# Minibinder variants against a MoaD/ThiS family protein

The binder covered part of the target's β-sheet, the neighbouring loops and the C-terminal tail, a surface of hydrophobic side chains and exposed backbone bordered by polar residues. The target was a MoaD/ThiS family protein from a Euryarchaeota archaeon, and the binder was an 85-residue minibinder. All structures and binding outcomes here were computed, and none came from measurement.

Target sequence: MIHLTLLLYGPLQDQFGKKQMTMEIPENTTVLSLLAHLNLDPNLVKVAVNGQIVAKTLILVEESEIALLPPVSGG

Starting design: SEEIRLRLILLKALLDLLKAYVRAHGIGDDARATSRFLERLSEGVIERFLARARADPANRHRIAREQAREAVERIFGELEAEDNQ

Structure prediction before any mutation:
């Protein structure tokens, strides 16, 4: 298991009730699988790992800070 | 690390300014606008911010907002020009 710190932006703060959270995931979990675990649509949410925008195929191999970046909303 | 923290400060500012821009210009497809913006975000913008923020740490959030506003305006200006061709 690896520990992730999730940073929640915009509407995701309301959805999860907090601006950050921690979670444990199996080693070698992909970013895509992480989003699925969180019930987040991978076509709408972009992900930064340790401040770098990454592809959803990236495999999470170490403890990281994960920024979840929702679509910006005009309204 | 400090670099990770600074990168996240810039990302937050970018999202805030992108939201303001999308709202001000009536852009309706938020996911597409976000995706197109992030795809064009260059490492040069990030590196310039890191250098400025390290030189002036007390103002890092203001510097992030300035960099973000400039990046959003430039990138969407480029996208609008491409869309009008």
């Amino acid at each position: 298991m690896i520990h992730l710190t999730l940073l929640l932006y915009g509407p995701l703060q309301d959805q999860f009730g907090k601006k950050q959270m921690t979670m444990e995931i199996p080693e070698n979990t992909t970013v895509l699988s992480l989003l699925a675990h969180l019930n987040l649509d991978p076509n709408l949410v972009k992900v930064a790992v340790n401040g770098q925008i990454v592809a959803k195929t990236l495999i999470l191999v170490e403890e990281s800070e994960i920024a979840l970046l929702p679509p910006v909303s005009g309204g | 690390s400090e670099e990770i923290r600074l990168r996240l400060i810039l990302l937050k500012a970018l999202l805030d300014l992108l939201k303001a821009y999308v709202r001000a210009h009536g852009i309706g497809d938020d996911a597409r606008a976000t995706s197109r913006f992030l795809e064009r975000l260059s490492e040069g913008v990030i590196e310039r911010f890191l250098a400025r923020a390290r030189a002036d740490p007390a103002n890092r959030h203001r510097i992030a907002r300035e960099q973000a506003r400039e990046a959003v305006e430039r990138i969407f200006g480029e996208l609008e020009a491409e869309d009008n061709q």

In the starting model, binder helix 1 ran from target Asn50 and Gly51, across target Tyr9 and Leu69, to the tail around Val72. Helix 2 also met the tail and reached target Lys46. Each candidate made one change to the working design, meaning the best binder up to that point, and was compared with it. Residues belong to the binder unless marked as the target's.

## 1. Leu15Tyr

Leu15, on helix 1, lay against target Tyr9 and Leu69. Changing it to tyrosine was predicted to boost binding greatly, and this candidate became the working design.

Tyr15 kept both contacts, added target Gly10, Pro70 and Val72, and hydrogen-bonded to the backbone of target Pro70. Elsewhere, Leu8 reached target Glu65, Leu11 traded target Gly51 for Leu69, and Leu38 met target Ile53. The ring probably filled the space between sheet and tail while its hydroxyl anchored the tail's backbone.

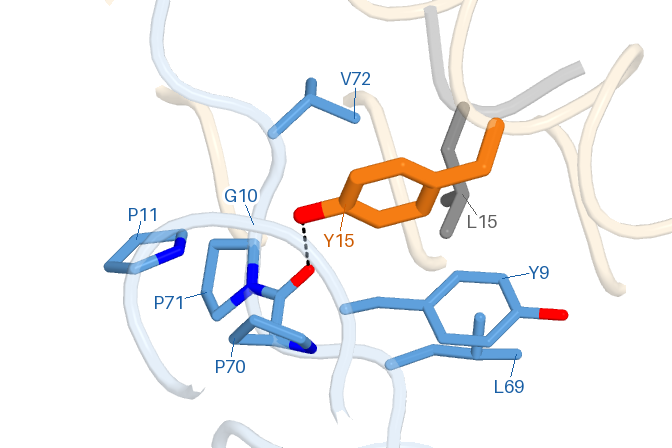
Leu15Tyr, with the old side chain in gray, the new one in orange, and target residues including Tyr9, Leu69, Pro70 and Val72 in blue. Dashes in these pictures mark polar contacts in a single prediction; only those that persist from model to model count as bonds in the text.

## 2. Val22Phe

Phenylalanine replaced Val22, a helix 1 residue touching target Val72. The candidate scored far below the working design and was dropped. Phe22 touched the same valine and gained no other partner, suggesting that its extra bulk fitted poorly beside the tail.

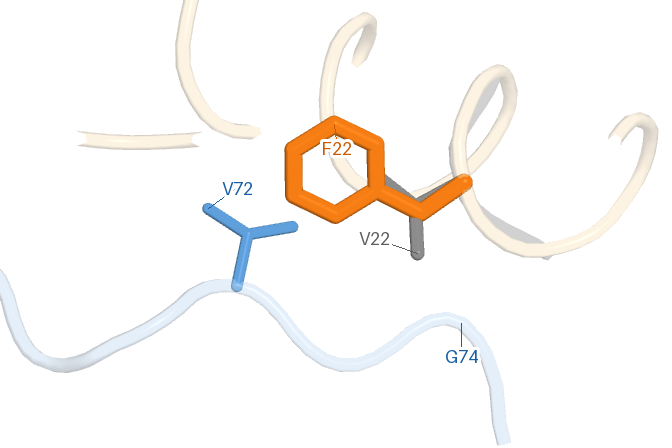
Val22Phe beside target Val72 and Gly74.

## 3. Asp30Leu

Asp30, on helix 2, rested against target Val72 and was changed to leucine. Predicted binding was much weaker, so aspartate stayed. The binder could not be placed reliably, leaving no new contacts to interpret. A hydrophobic side chain may have been a poor match for the tail's exposed polar backbone.

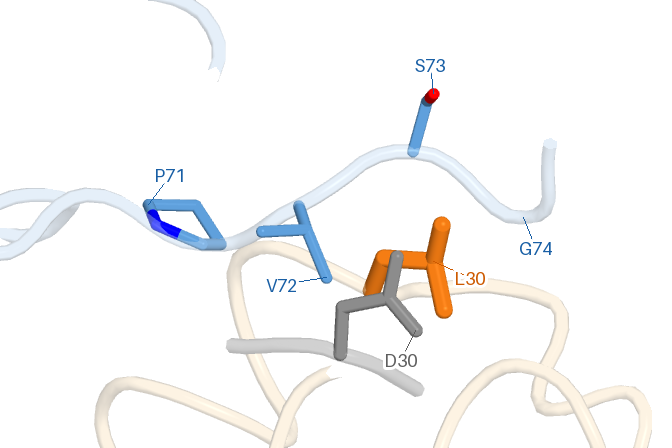
Asp30Leu with target Pro71, Val72, Ser73 and Gly74.

## 4. Lys12Val

This change put valine in place of Lys12, which lay against target Tyr9 from helix 1. It was predicted to be very damaging and was not kept. The modelled complex was too uncertain to show why. Plausibly, a short, β-branched residue could not cover the aromatic ring as lysine's long chain had.

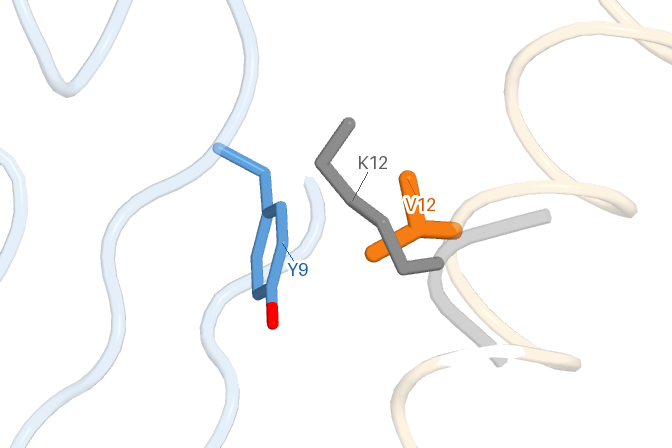
Lys12Val next to target Tyr9.

## 5. Arg7Pro

Arg7, in contact with target Gly51, was changed to proline. The candidate scored far below the working design and was set aside. No dependable binding arrangement emerged. Proline lacks a backbone amide hydrogen and restricts backbone geometry, so it may have distorted helix 1 as well as removing the arginine contact.

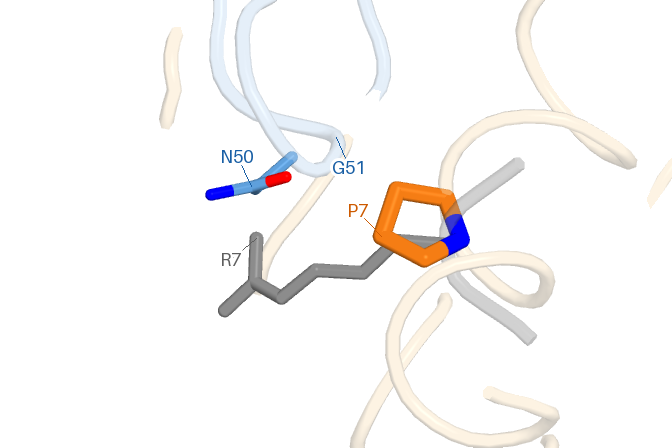
Arg7Pro near target Asn50 and Gly51.

## 6. Val22Leu

Val22, the helix 1 neighbour of target Val72, was next changed to leucine. This was predicted to diminish binding sharply, and valine remained. Leu22 still contacted only target Val72. Together with the phenylalanine result, this suggested that the position needed a compact shape and that hydrophobicity alone was insufficient.

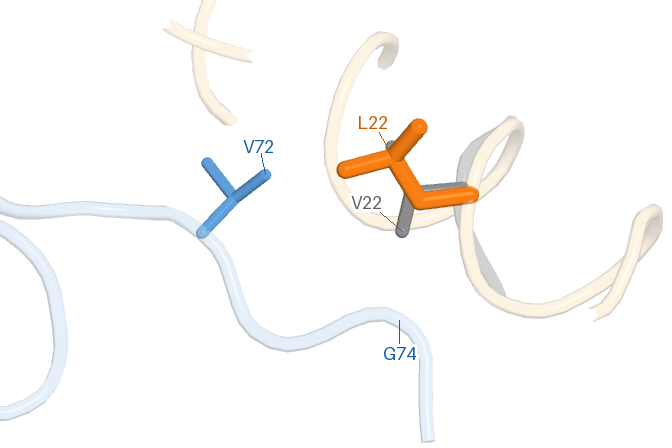
Val22Leu beside target Val72 and Gly74.

## 7. Ala31Ile

Ala31, on helix 2, sat against target Pro71. With isoleucine there, predicted binding was far weaker, and the change was discarded. Ile31 kept the proline contact and also reached target Leu44, so lost contacts did not explain the result. The larger side chain may have kept helix 2 from seating closely.

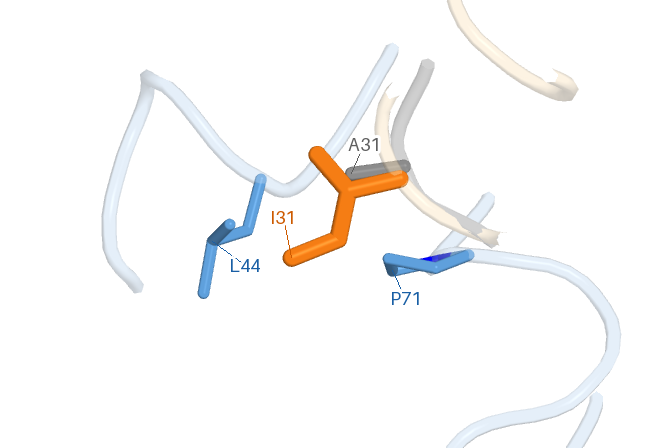
Ala31Ile with target Leu44 and Pro71.

## 8. Lys12Arg

Arginine replaced Lys12, the helix 1 residue lying on target Tyr9. The change was predicted to be tolerated, with no clear gain, so the working design kept lysine.

Arg12 preserved the contact with target Tyr9. Tyr15 gained a hydrogen bond to the backbone of target Pro71, while Arg23 lost touch with target Gly74. Either long, positively charged side chain apparently served where valine had not.

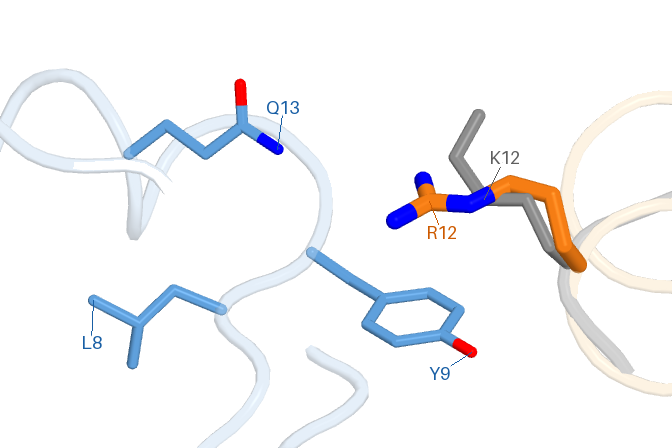
Lys12Arg among target Leu8, Tyr9 and Gln13.

## 9. Lys19Glu

Lys19, on helix 1, touched target Val72, and changing it to glutamate reversed its charge. The candidate scored above the working design and replaced it, carrying Leu15Tyr along.

Glu19 kept that contact and hydrogen-bonded to the backbone of target Ser73. Further backbone bonds formed from Arg23 to target Ser73 and from Asp30 to target Gly74, although Leu38 lost target Ile53. Unlike lysine's amino group, a carboxylate can accept a hydrogen bond from a backbone amide, which probably helped to hold the tail in place.

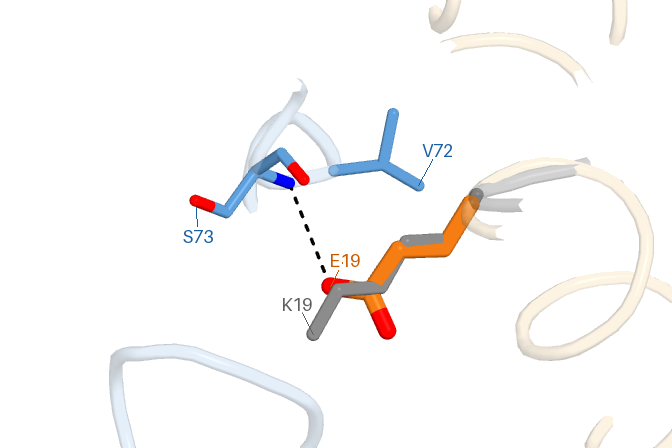
Lys19Glu alongside target Val72 and Ser73.

## 10. Ile4Asn

Ile4, near the start of helix 1, leaned on target Asn50. Its change to asparagine was predicted to diminish binding greatly and was not carried forward. Asn4 touched the same residue, so the contacts offered no explanation. Reduced hydrophobic surface or asparagine's lower tendency to form helices may have contributed.

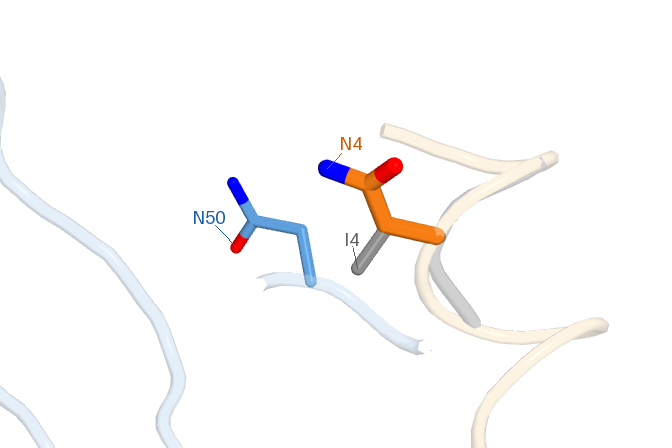
Ile4Asn next to target Asn50.

## 11. Leu38Phe

Leu38, on helix 2, lay against target Lys46 and was changed to phenylalanine. This was predicted to be advantageous, and it joined Leu15Tyr and Lys19Glu in the working design.

Phe38 settled onto target Ile53 and Leu69. Target Lys46 now formed a hydrogen bond with binder Ser35 and a salt bridge with binder Glu39. The ring seemingly reached a hydrophobic patch on the sheet while leaving the lysine to more suitable polar partners.

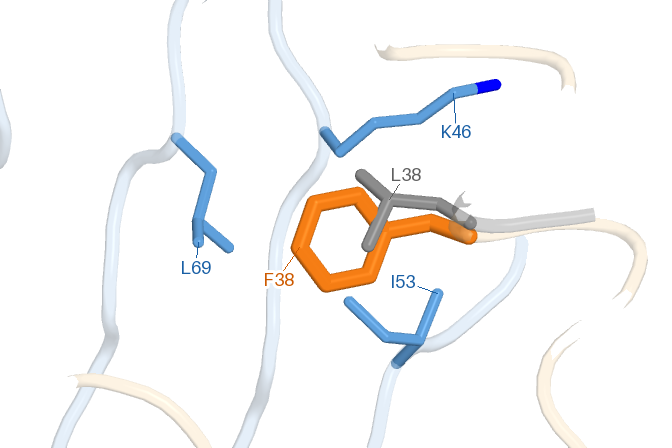
Leu38Phe with target Lys46, Ile53 and Leu69.

## 12. Ala31Pro

Proline took the place of Ala31, the helix 2 contact for target Pro71. The candidate scored far below the working design, which retained alanine.

Pro31 only grazed target Leu44 and Pro71. Ser35 added packing against target Lys46, but Leu11 lost target Tyr9, and the hydrogen bonds from Tyr15 to target Pro71 and from Glu19 to target Ser73 disappeared. The rigid ring probably shifted how the binder sat. As with isoleucine, there seemed to be little room for more than alanine.

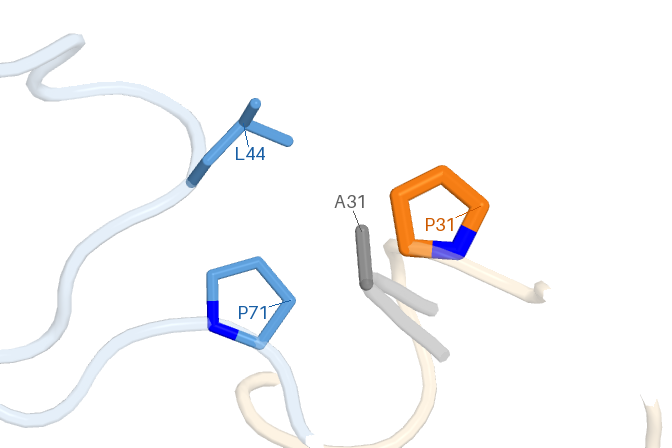
Ala31Pro near target Leu44 and Pro71.

## 13. Arg5Lys

In the working design, Arg5 on helix 1 formed a salt bridge with target Glu65. Changing it to lysine left predicted binding about the same, and arginine stayed. Lys5 made no consistent contact with the target, which implied that the bridge contributed little, as is common for salt bridges exposed to water.

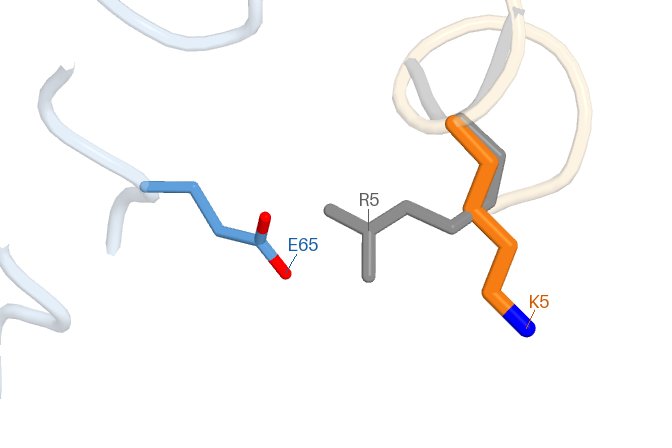
Arg5Lys and target Glu65.

## 14. Leu18Ile

Leu18, another helix 1 contact for target Val72, was changed to its isomer isoleucine. Predicted binding was much weaker, and the candidate was dropped.

Ile18 still touched target Val72, but Tyr15 and Glu19 lost their hydrogen bonds to target Pro71 and Ser73, respectively. Thr34 also ceased to rest on target Pro71. Branching closer to the backbone may have nudged the tail out of position.

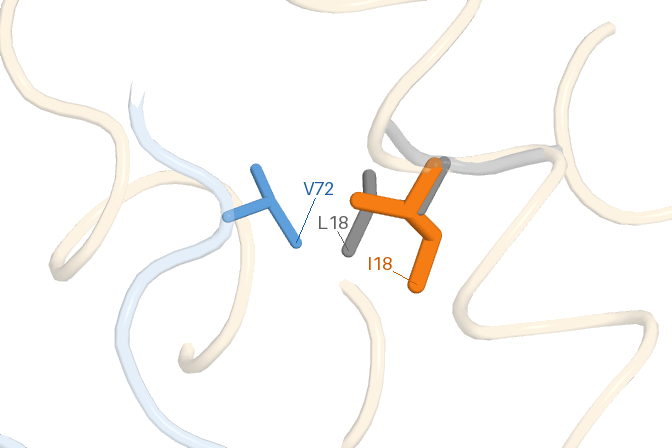
Leu18Ile beside target Val72.

## 15. Tyr15Phe

Tyr15 contacted target Tyr9, Gly10, Leu69, Pro70 and Val72, and hydrogen-bonded to the backbone of target Pro70 and Pro71. Changing it to phenylalanine removed only the hydroxyl. This was predicted to be highly damaging, so tyrosine stayed.

Phe15 kept the packing but lost the hydrogen bonds. Glu19 and Arg23 also lost their bonds to target Ser73, and Arg23 left target Gly74, although Thr34 gained a bond to the backbone of target Pro70. The hydroxyl thus appeared to position the tail for other binder residues.

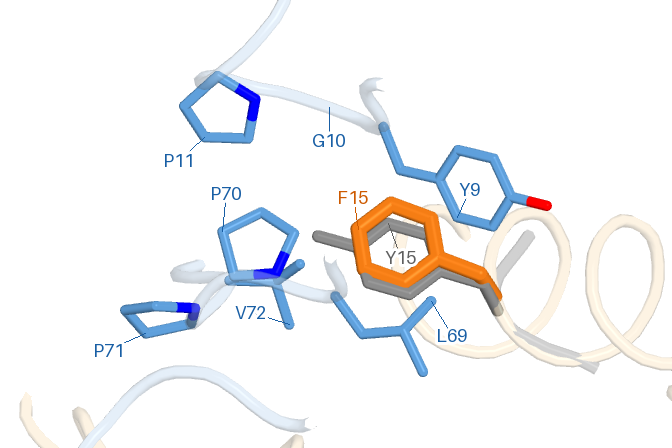
Tyr15Phe among target residues including Tyr9, Leu69, Pro70, Pro71 and Val72.

## 16. Asp30Ser

Asp30, on helix 2, by now both touched target Val72 and hydrogen-bonded to the backbone of target Gly74. With serine in its place, the candidate scored about level with the working design and was not adopted.

Ser30 stayed against target Val72 and bonded to that residue's backbone instead, while Glu19 added packing against target Ser73. Given the leucine result, a small hydrogen-bonding side chain seemed to matter more than negative charge.

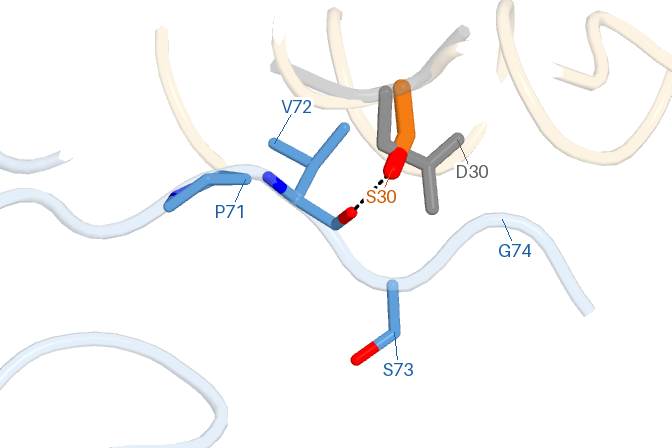
Asp30Ser with target Pro71, Val72, Ser73 and Gly74.

## 17. Tyr15Ile

Isoleucine replaced Tyr15, which spanned the target's sheet and tail and bonded to target Pro70 and Pro71. The change was predicted to diminish binding severely and was discarded. The binder's position was too uncertain for contacts to be assigned. Isoleucine offered neither the ring's reach nor the hydroxyl, so it probably could not secure the tail.

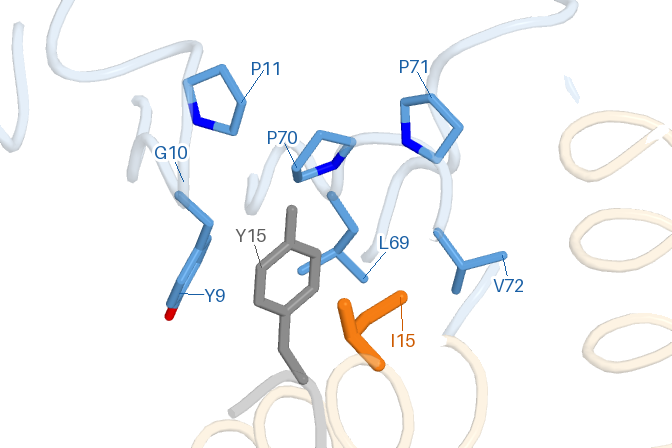
Tyr15Ile among target residues including Tyr9, Leu69, Pro70, Pro71 and Val72.

## 18. Arg5Phe

Arg5, the helix 1 salt-bridge partner of target Glu65, was changed to phenylalanine. This was predicted to be tolerated but brought no clear benefit, and arginine remained. Like lysine, Phe5 found no lasting partner on the target, supporting the inference that this position was peripheral.

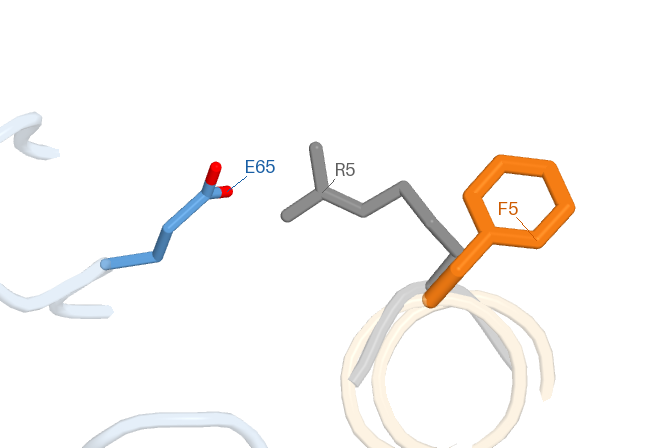
Arg5Phe and target Glu65.

## The final design

The best design overall was candidate 11, which combined Leu15Tyr, Lys19Glu and Leu38Phe. Its predicted binding was far stronger than that of the starting design, and its interface was modelled with confidence.

Final design: SEEIRLRLILLKALYDLLEAYVRAHGIGDDARATSRFFERLSEGVIERFLARARADPANRHRIAREQAREAVERIFGELEAEDNQ

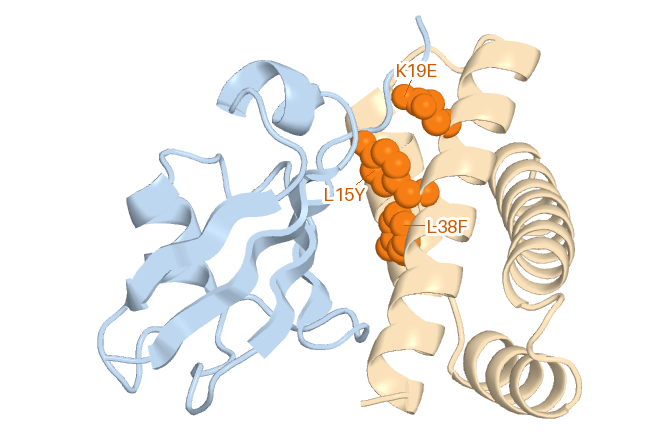
The final complex, with the target in pale blue, the binder in pale orange, and the side chains changed by Leu15Tyr, Lys19Glu and Leu38Phe as orange spheres.

## What this target wants from a binder

The predictions favored a binder that surrounded target Val72 with closely fitting side chains and hydrogen-bonded to the tail's backbone. Tyrosine at position 15 was central, with its ring between sheet and tail and its hydroxyl at target Pro70 and Pro71. Glutamate was preferred to lysine at 19, and position 30 suited a small polar residue, either aspartate or serine. Arg23 and Thr34 also bonded to the tail but were never varied.

On the sheet, the predictions favored phenylalanine at 38 against target Ile53 and Leu69, and a long lysine or arginine at 12 against target Tyr9. Isoleucine was preferred to asparagine at 4, beside target Asn50. Position 5 accepted both charged and aromatic residues.

The fit around the tail was least forgiving, favoring leucine at 18, valine at 22 and alanine at 31. The changes to avoid, according to the predictions, were loss of the hydroxyl at 15, extra bulk at 22 or 31, β-branched residues at 12 or 18, hydrophobic leucine at 30, and proline at helical positions 7 and 31.